Design review of a nanobody against the D-serine dehydratase transcriptional activator

The starting design was a 122-residue nanobody (VHH), modelled against a largely helical surface of the D-serine dehydratase transcriptional activator from Gammaproteobacteria. All structures and binding effects described here were computed, not measured.

Target sequence, possibly one domain of the protein: METLKELGTRLLNGWQLSKLYTFEVAARHESFALAAEELSLTPSAVSHRINQLEEELGIQLFVRSHRKVELTHEGKRVFWALKVLAG

Starting nanobody: QVQLQESGGGLVQAGGSLRLSCAASGTIYRIDYTGWYRQAPGKERELVAGILSSGSTDYADSVKGRFTISRDNAKNTVYLQMNSLKPEDTAVYYCAVNARETDNIKVSRDYWGQGTQVTVSS

Predicted structure:
Amino acid sequence: METLKELGTRLLNGWQLSKLYTFEVAARHESFALAAEELSLTPSAVSHRINQLEEELGIQLFVRSHRKVELTHEGKRVFWALKVLAG
Amino acid sequence: QVQLQESGGGLVQAGGSLRLSCAASGTIYRIDYTGWYRQAPGKERELVAGILSSGSTDYADSVKGRFTISRDNAKNTVYLQMNSLKPEDTAVYYCAVNARETDNIKVSRDYWGQGTQVTVSS
């Protein structure tokens, strides 16, 4: 079982931190549109950053179905781990 | 300002139960999520349970089936029901809330409580 600490260690470069922030906002709202509003991006730009992050991590963070934005098990682990690191 | 008050901690024998409360007060437009975390001496702080505004929940593996997070929106209070407590659950438990004081989606902030001690004896 990979710990969230190990994932955090792999993700601490500047490009990945920006994508992690995009992920945090999208996860908090469970909406790419609302995340785009908060970040002053388009929804497609949000989706693109999430896709890139998922490729880099080798895991899926969101369930891809029918306009729903829902965290996977791994997505929940990453989201809540960010709150430990930030706090 | 948003203030958090944790309560419900204490000393309990193994196998017992406790219910923690996290009451948020002050200027609150919306709470986006609440998490319960814990930190034992010499260990890093870890997530215990979290709940998003949608009602979606997550739990640490070590507490699944024993702990339940729930929310009372009318009171801006989140609860952690802890059943079948074990000595390894001994820690200071903190609630953390992400909230906005206004309808401006861009100004969410994280707030942390002072912590409440839970001690589980053998």
């Amino acid at each position: 079982m990979e710990t969230l600490k190990e994932l955090g260690t792999r993700l601490l470069n500047g490009w990945q931190l920006s994508k992690l922030y995009t992920f945090e906002v999208a996860a908090r709202h469970e909406s790419f549109a609302l995340a785009a509003e908060e970040l002053s991006l388009t929804p497609s730009a949000v989706s693109h950053r999430i896709n890139q992050l998922e490729e880099e991590l080798g895991i899926q963070l969101f369930v891809r179905s029918h306009r729903k934005v829902e965290l996977t098990h791994e997505g929940k682990r990453v989201f809540w781990a960010l709150k430990v690191l930030a706090g | 300002q948003v203030q958090l008050q944790e309560s419900g901690g204490g000393l309990v024998q193994a196998g017992g139960s406790l219910r923690l409360s996290c009451a948020a007060s002050g200027t609150i437009y919306r709470i986006d999520y609440t998490g319960w975390y814990r930190q034992a001496p010499g260990k890093e702080r870890e997530l215990v349970a979290g709940i998003l505004s949608s009602g979606s929940t997550d739990y640490a593996d070590s507490v699944k089936g024993r702990f339940t997070i729930s929310r009372d929106n009318a009171k801006n209070t989140v609860y952690l029901q802890m059943n079948s407590l074990k000595p390894e659950d001994t820690a200071v438990y903190y609630c953390a809330v992400n909230a906005r004081e206004t309808d401006n989606i861009k100004v969410s902030r994280d707030y942390w409580g002072q912590g409440t001690q839970v001690t589980v004896s053998s």

Residues are numbered sequentially along each chain, not by an antibody scheme. In CDR1, Y33 lay against target R28, F79, W80 and K83, with D32 also beside R28. In CDR2, L52 met target E30, F79 and W80, and D58 rested on target K76 and W80. CDR3 placed I105 against target H29, L34, E37 and E38, and K106 by target E38 and S40. The framework took part too, with Y37, L47 and W112 touching the target's C-terminal stretch, and E44 and D61 forming salt bridges with target K5 and R77, respectively.

1. Predicted affinity for the S108D variant, in CDR3, stayed about the same. Serine had only grazed target R28, whereas aspartate formed a salt bridge with it, and binder S53 and S54 gained hydrogen bonds to target E30. The new carboxylate also sat near target E38, so repulsion may have offset the gains. The starting sequence remained the working design.

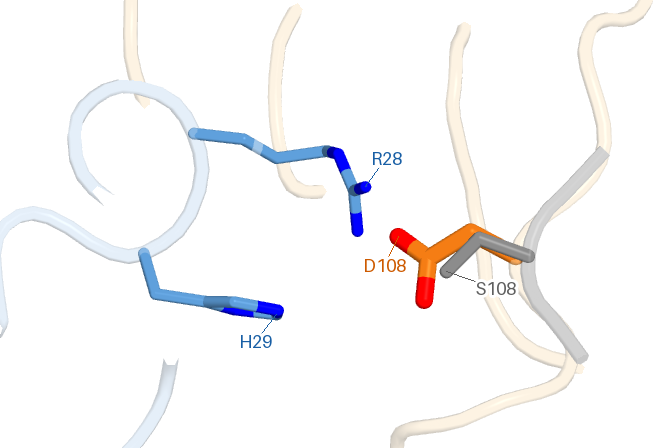
S108D beside target R28 and H29, with the old side chain in gray, the new one in orange and target residues in blue. These views use one predicted model apiece and draw its polar contacts as dashes; the description keeps to bonds found in a majority of the models.

2. On this prediction, Y59L in CDR2 would make binding little different. Tyrosine had just brushed target R77, and leucine made no lasting contact, which suggests the ring had contributed little. The change was not kept.

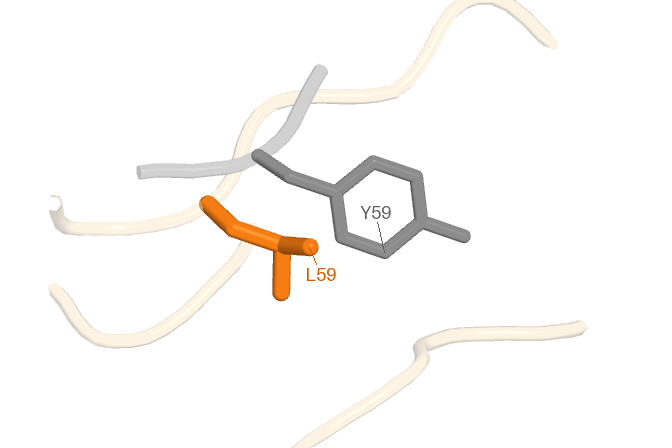
Y59L, with no target residue near enough to draw.

3. Relative to the working design, Y33F in CDR1 did not appreciably alter the modelled association. Phenylalanine stayed against target F79 and K83 but lost R28, W80 and the hydrogen bond to K83. Other contacts shifted both ways: binder Y37 and N98 gained hydrogen bonds to the target K83 backbone and R28, for example, while binder T57 lost its bond to target K76. These exchanges may have balanced out. Tyrosine stayed.

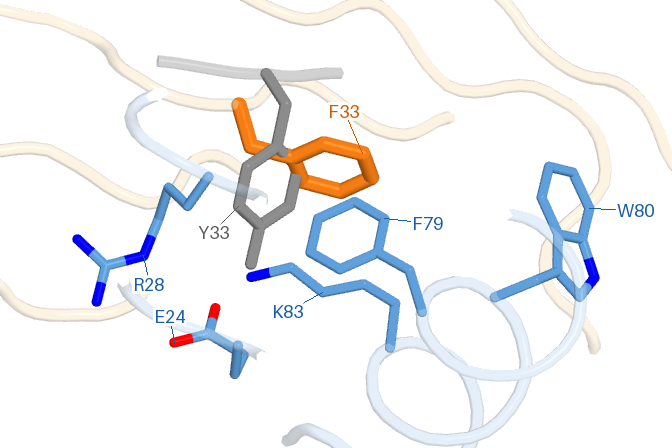
Y33F among target E24, R28, F79, W80 and K83.

4. The predicted interaction between the target and the Y33H/D58F variant benefited greatly. In CDR1, histidine reproduced the tyrosine's contacts, including the hydrogen bond to target K83. In CDR2, phenylalanine kept the aspartate's contacts with target K76 and W80 and extended to H73 and R77, while binder S56 gained a hydrogen bond to K76. An aromatic ring plausibly suits this patch, where it can cover tryptophan and the aliphatic stems of lysine and arginine without the cost of desolvating a carboxylate. The changes came together, however, so neither could be credited alone. Both entered the working design.

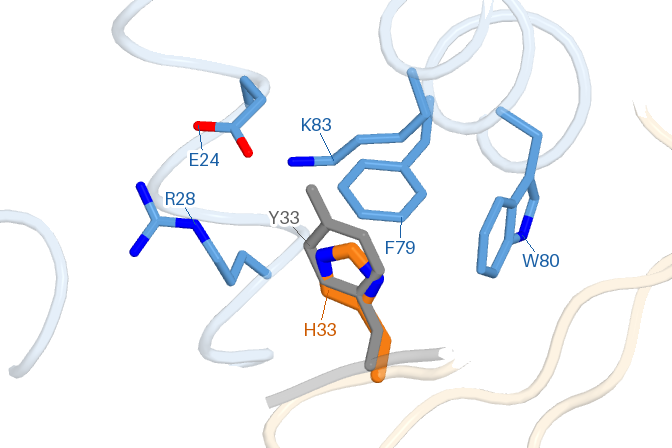
Y33H with target E24, R28, F79, W80 and K83.

5. The K106H mutant, in CDR3, was expected to bind much as the working design did. Histidine remained against target E38 and exchanged the lysine's hydrogen bond to target S40 for one to the E38 backbone, apparently an even trade. Lysine was retained.

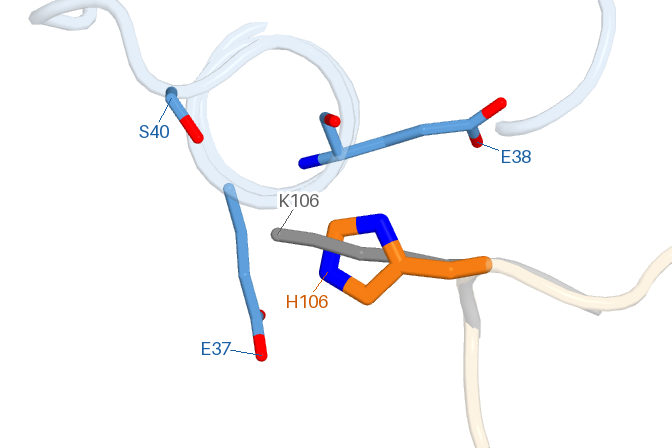
K106H near target E37, E38 and S40.

6. Predicted affinity for the T57W/F58W variant, in CDR2, went down. Position 57 lost its backbone hydrogen bond to target K76 and now only skimmed that residue. W58 held target W80 and reached L4, but left H73, K76 and R77, and the salt bridge from binder D61 to target R77 disappeared. Adjacent tryptophans may have been too bulky to settle along this helix, though their separate effects were unknown. Both were dropped.

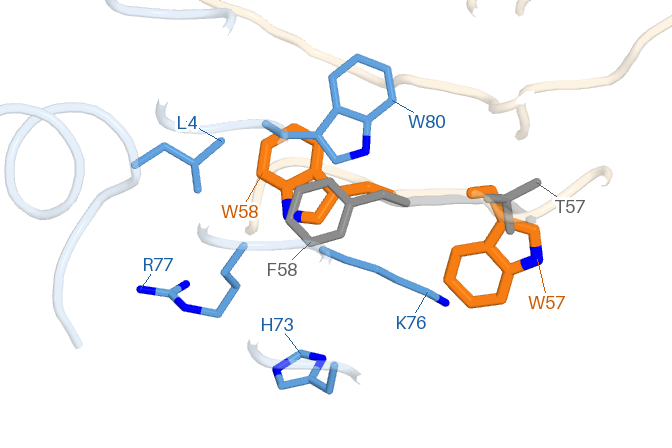
T57W/F58W with target L4, H73, K76, R77 and W80.

7. On this prediction, I51F in CDR2 would make binding weaker. Both side chains made only glancing contact with target W80, but in the variant binder F58 lost touch with target H73. The larger residue may have acted indirectly, by displacing the loop that carries F58. Isoleucine stayed.

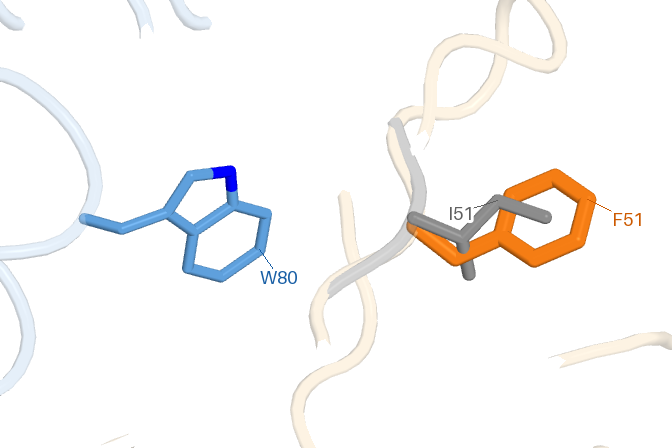
I51F near target W80.

8. Relative to the working design, V107S in CDR3 strengthened the computed association. Neither valine nor serine made a stable contact with the target, so the contacts do not explain the gain. A small polar residue may simply have suited the loop's shape or solvent exposure better. V107S was carried forward with Y33H/D58F.

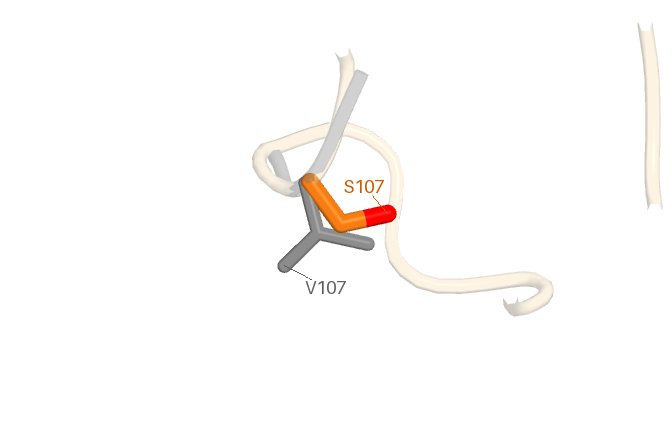
V107S, with no target residue within drawing range.

9. The modelled interaction between the target and the L52M/S108D variant was essentially unaffected. In CDR2, methionine kept the leucine's contacts with target E30, F79 and W80 and added R28. In CDR3, aspartate turned a marginal contact with that same arginine into a salt bridge. Binder H33, however, lost target R28, and binder K106 lost its hydrogen bond to target S40, so contacts seem to have been redistributed without net benefit. Neither change was kept.

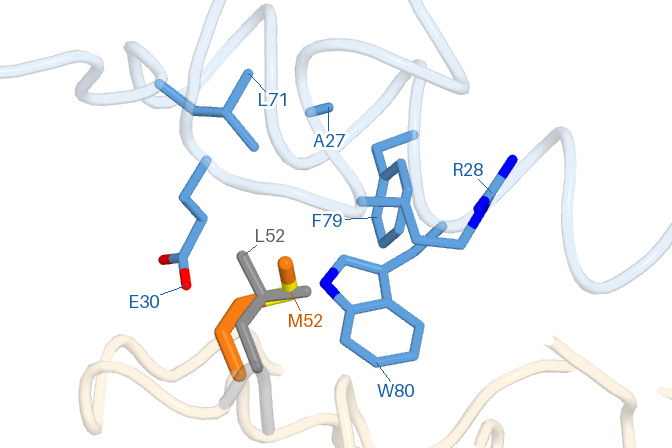
L52M among target A27, R28, E30, L71, F79 and W80.

10. The I105H/K106L mutant, in CDR3, was expected to bind less avidly than the working design. Isoleucine had nestled among target H29, L34, E37 and E38. Histidine lay against only H29 and E37, though it hydrogen-bonded to the L34 backbone. Leucine at 106 kept target E38 but could not replace the bond to S40, and binder D32 came away from target R28. Poorer nonpolar packing at 105 is a plausible cause, but that change was not tested alone. The pair was set aside.

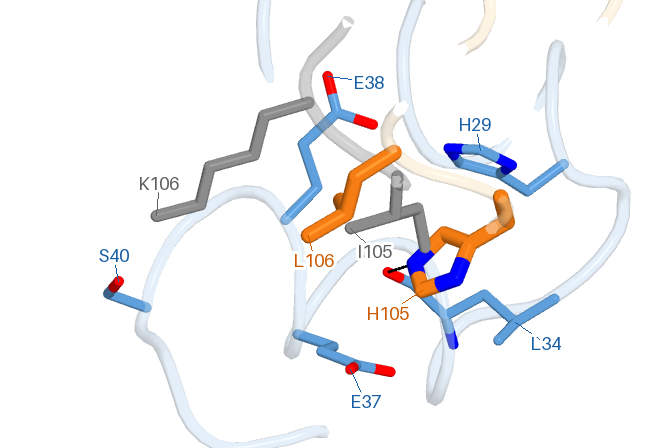
I105H/K106L with target H29, L34, E37, E38 and S40.

11. Predicted affinity for the F58I variant, in CDR2, fell. Isoleucine still met target K76, R77 and W80 but did not reach H73, and a new hydrogen bond from binder S108 to target R28 did not make up the difference. This single change suggests that hydrophobicity was not enough, and that the reach or flat face of the phenyl ring mattered. F58 remained.

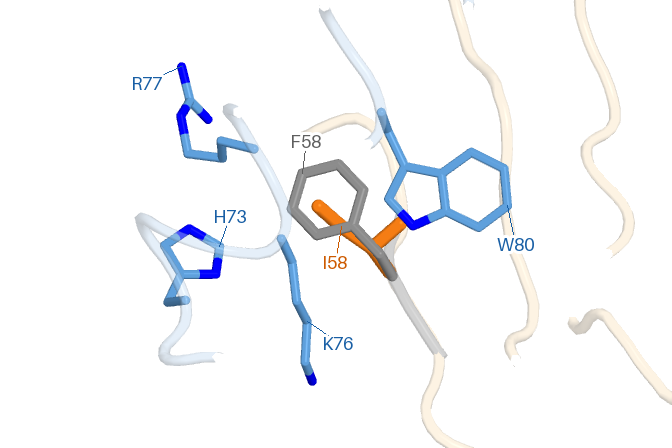
F58I against target H73, K76, R77 and W80.

12. On this prediction, K106H, now in a CDR3 carrying V107S, would leave binding about the same. Histidine kept the contact with target E38 and lost the hydrogen bond to target S40, this time with no replacement. That bond therefore appeared to be worth little. The working design was unchanged.

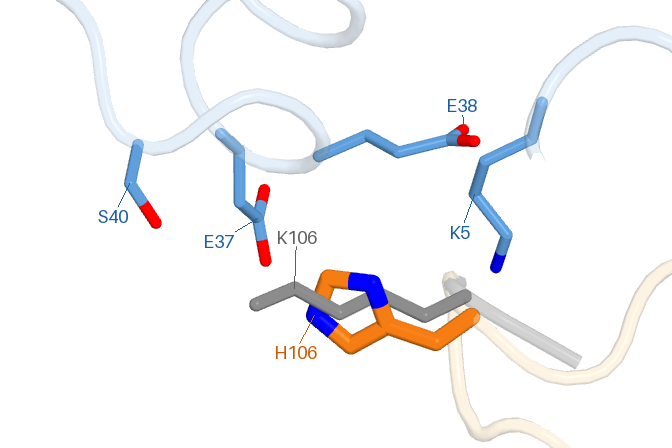
K106H with target K5, E37, E38 and S40.

13. Relative to the working design, D32L in CDR1 strengthened the predicted association. Aspartate had rested against target R28 without forming a salt bridge. Leucine kept that contact, and binder S108 gained a hydrogen bond to the same arginine. A nonpolar side chain may have matched the arginine's aliphatic stem better than an unpaired carboxylate did, while leaving its charged end free for the serine. D32L joined the working design.

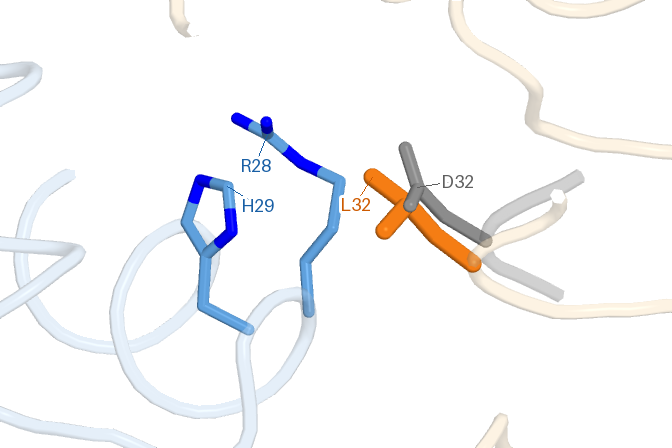
D32L beside target R28 and H29.

14. The computed interaction between the target and the K106R variant was largely unaffected. By now this CDR3 lysine touched only target E38. Arginine kept that contact and added hydrogen bonds to target S40 and the backbone of E37 and E38. Such bonds may gain little where water can satisfy the same groups. The change was not adopted.

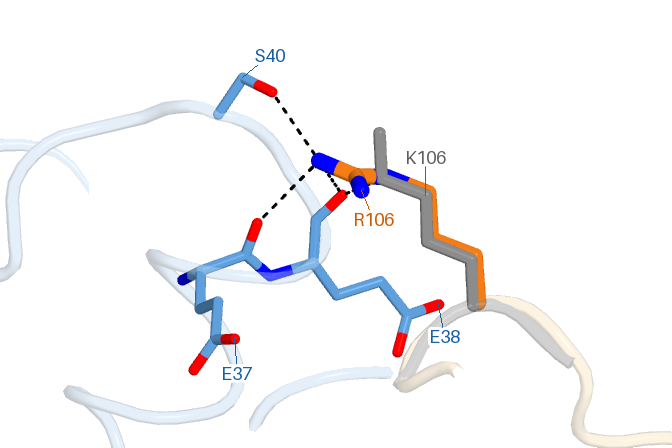
K106R near target E37, E38 and S40.

15. The K106H mutant, made with D32L in place, was expected to bind about as well as the working design. Histidine and lysine both simply leaned on target E38, again suggesting that this CDR3 position did not depend on a full positive charge. Lysine stayed.

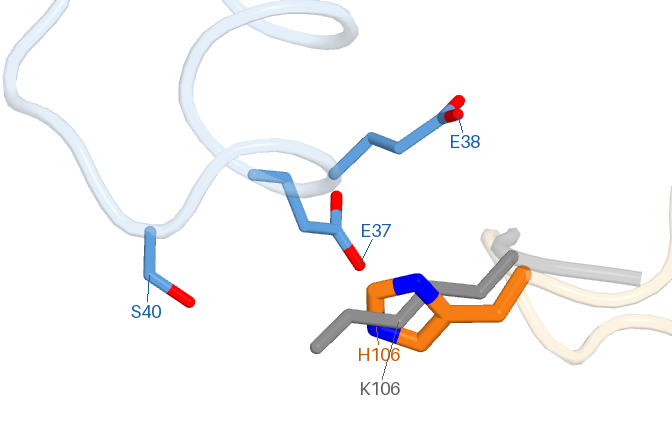
K106H alongside target E37, E38 and S40.

16. Predicted affinity for the T57D variant, in CDR2, held roughly level. Threonine and aspartate made the same backbone hydrogen bond to target K76, and the added charge formed no salt bridge. A main-chain contact can plausibly survive an exchange between side chains of similar size. Threonine was retained.

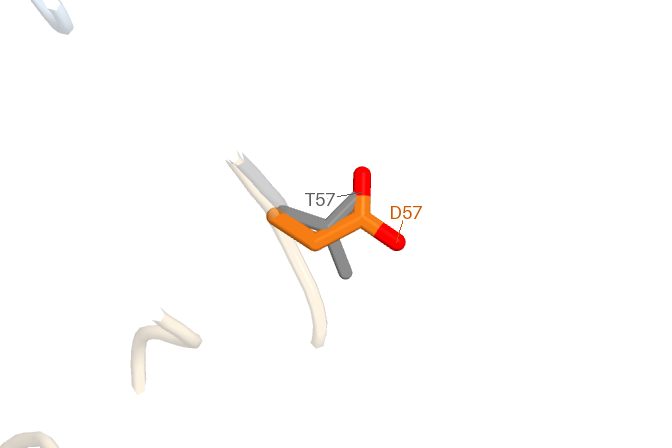
T57D, with no target residue close enough to appear.

17. On this prediction, H33F/F58M would make binding weaker. In CDR1, phenylalanine kept target F79 and K83 but gave up R28, W80 and the hydrogen bond to K83. In CDR2, methionine kept target K76 and W80 and gained F79, but lost H73 and R77. Smaller gains and losses occurred elsewhere. Since Y33F had been neutral and F58I unfavorable, position 58 is the likelier cause, although this variant did not separate the two. Neither change was carried forward.

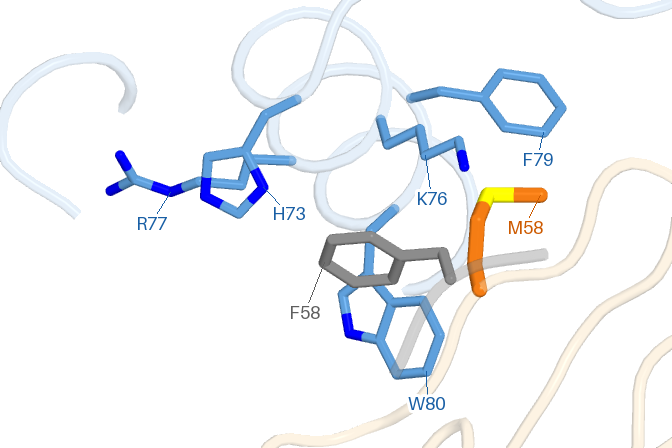
F58M with target H73, K76, R77, F79 and W80.

18. Relative to the working design, S108E in CDR3 did not noticeably alter the modelled association. Glutamate lay along target R28 and replaced the serine's hydrogen bond with salt bridges to target R28 and K5, but it also approached target E38. As with aspartate here, the cost of desolvation or nearby negative charge may have cancelled the attraction. Serine was kept.

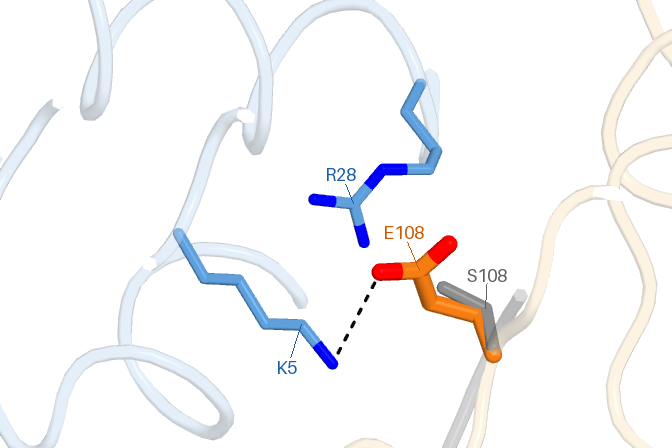
S108E with target K5 and R28.

The best design overall carried D32L/Y33H/D58F/V107S. It was predicted to bind far better than the start, and its interface was modelled with confidence.

Final nanobody: QVQLQESGGGLVQAGGSLRLSCAASGTIYRILHTGWYRQAPGKERELVAGILSSGSTFYADSVKGRFTISRDNAKNTVYLQMNSLKPEDTAVYYCAVNARETDNIKSSRDYWGQGTQVTVSS

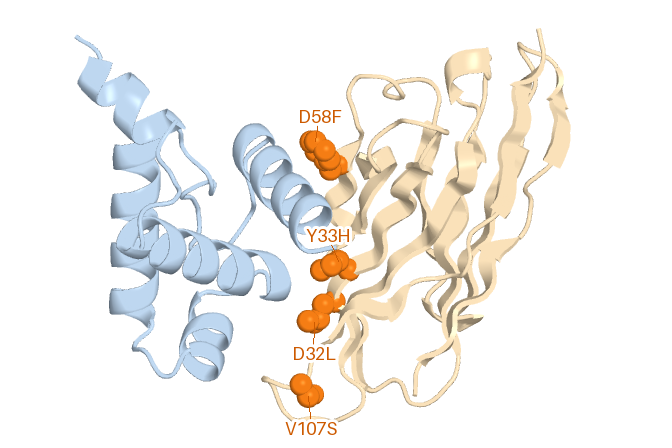
The final complex, with the target in pale blue, the binder in pale orange and side chains that differ from the start as orange spheres.

The predictions favor a binder that surrounds target W80, here with residues 33, 47, 52 and 58. The clearest preference is for phenylalanine at 58, spanning target H73, K76, R77 and W80. At 33, histidine or tyrosine reaches from target R28 to W80 and hydrogen-bonds to K83, though that bond was dispensable in the starting design. Leucine is preferred to aspartate at 32, against target R28, and serine to valine at 107, for reasons the contacts do not show. Isoleucine at 105 appears worth keeping against target H29, L34, E37 and E38, although the evidence comes from a paired change.

The predictions argue against phenylalanine at binder position 51, paired tryptophans at 57 and 58, and replacing the ring at 58 with an aliphatic side chain, all of which cost the contact with target H73. Extra salt bridges from binder position 108 and extra hydrogen bonds from 106 brought no computed benefit, so well-fitted nonpolar contact looks more valuable on this surface than added polar bonds.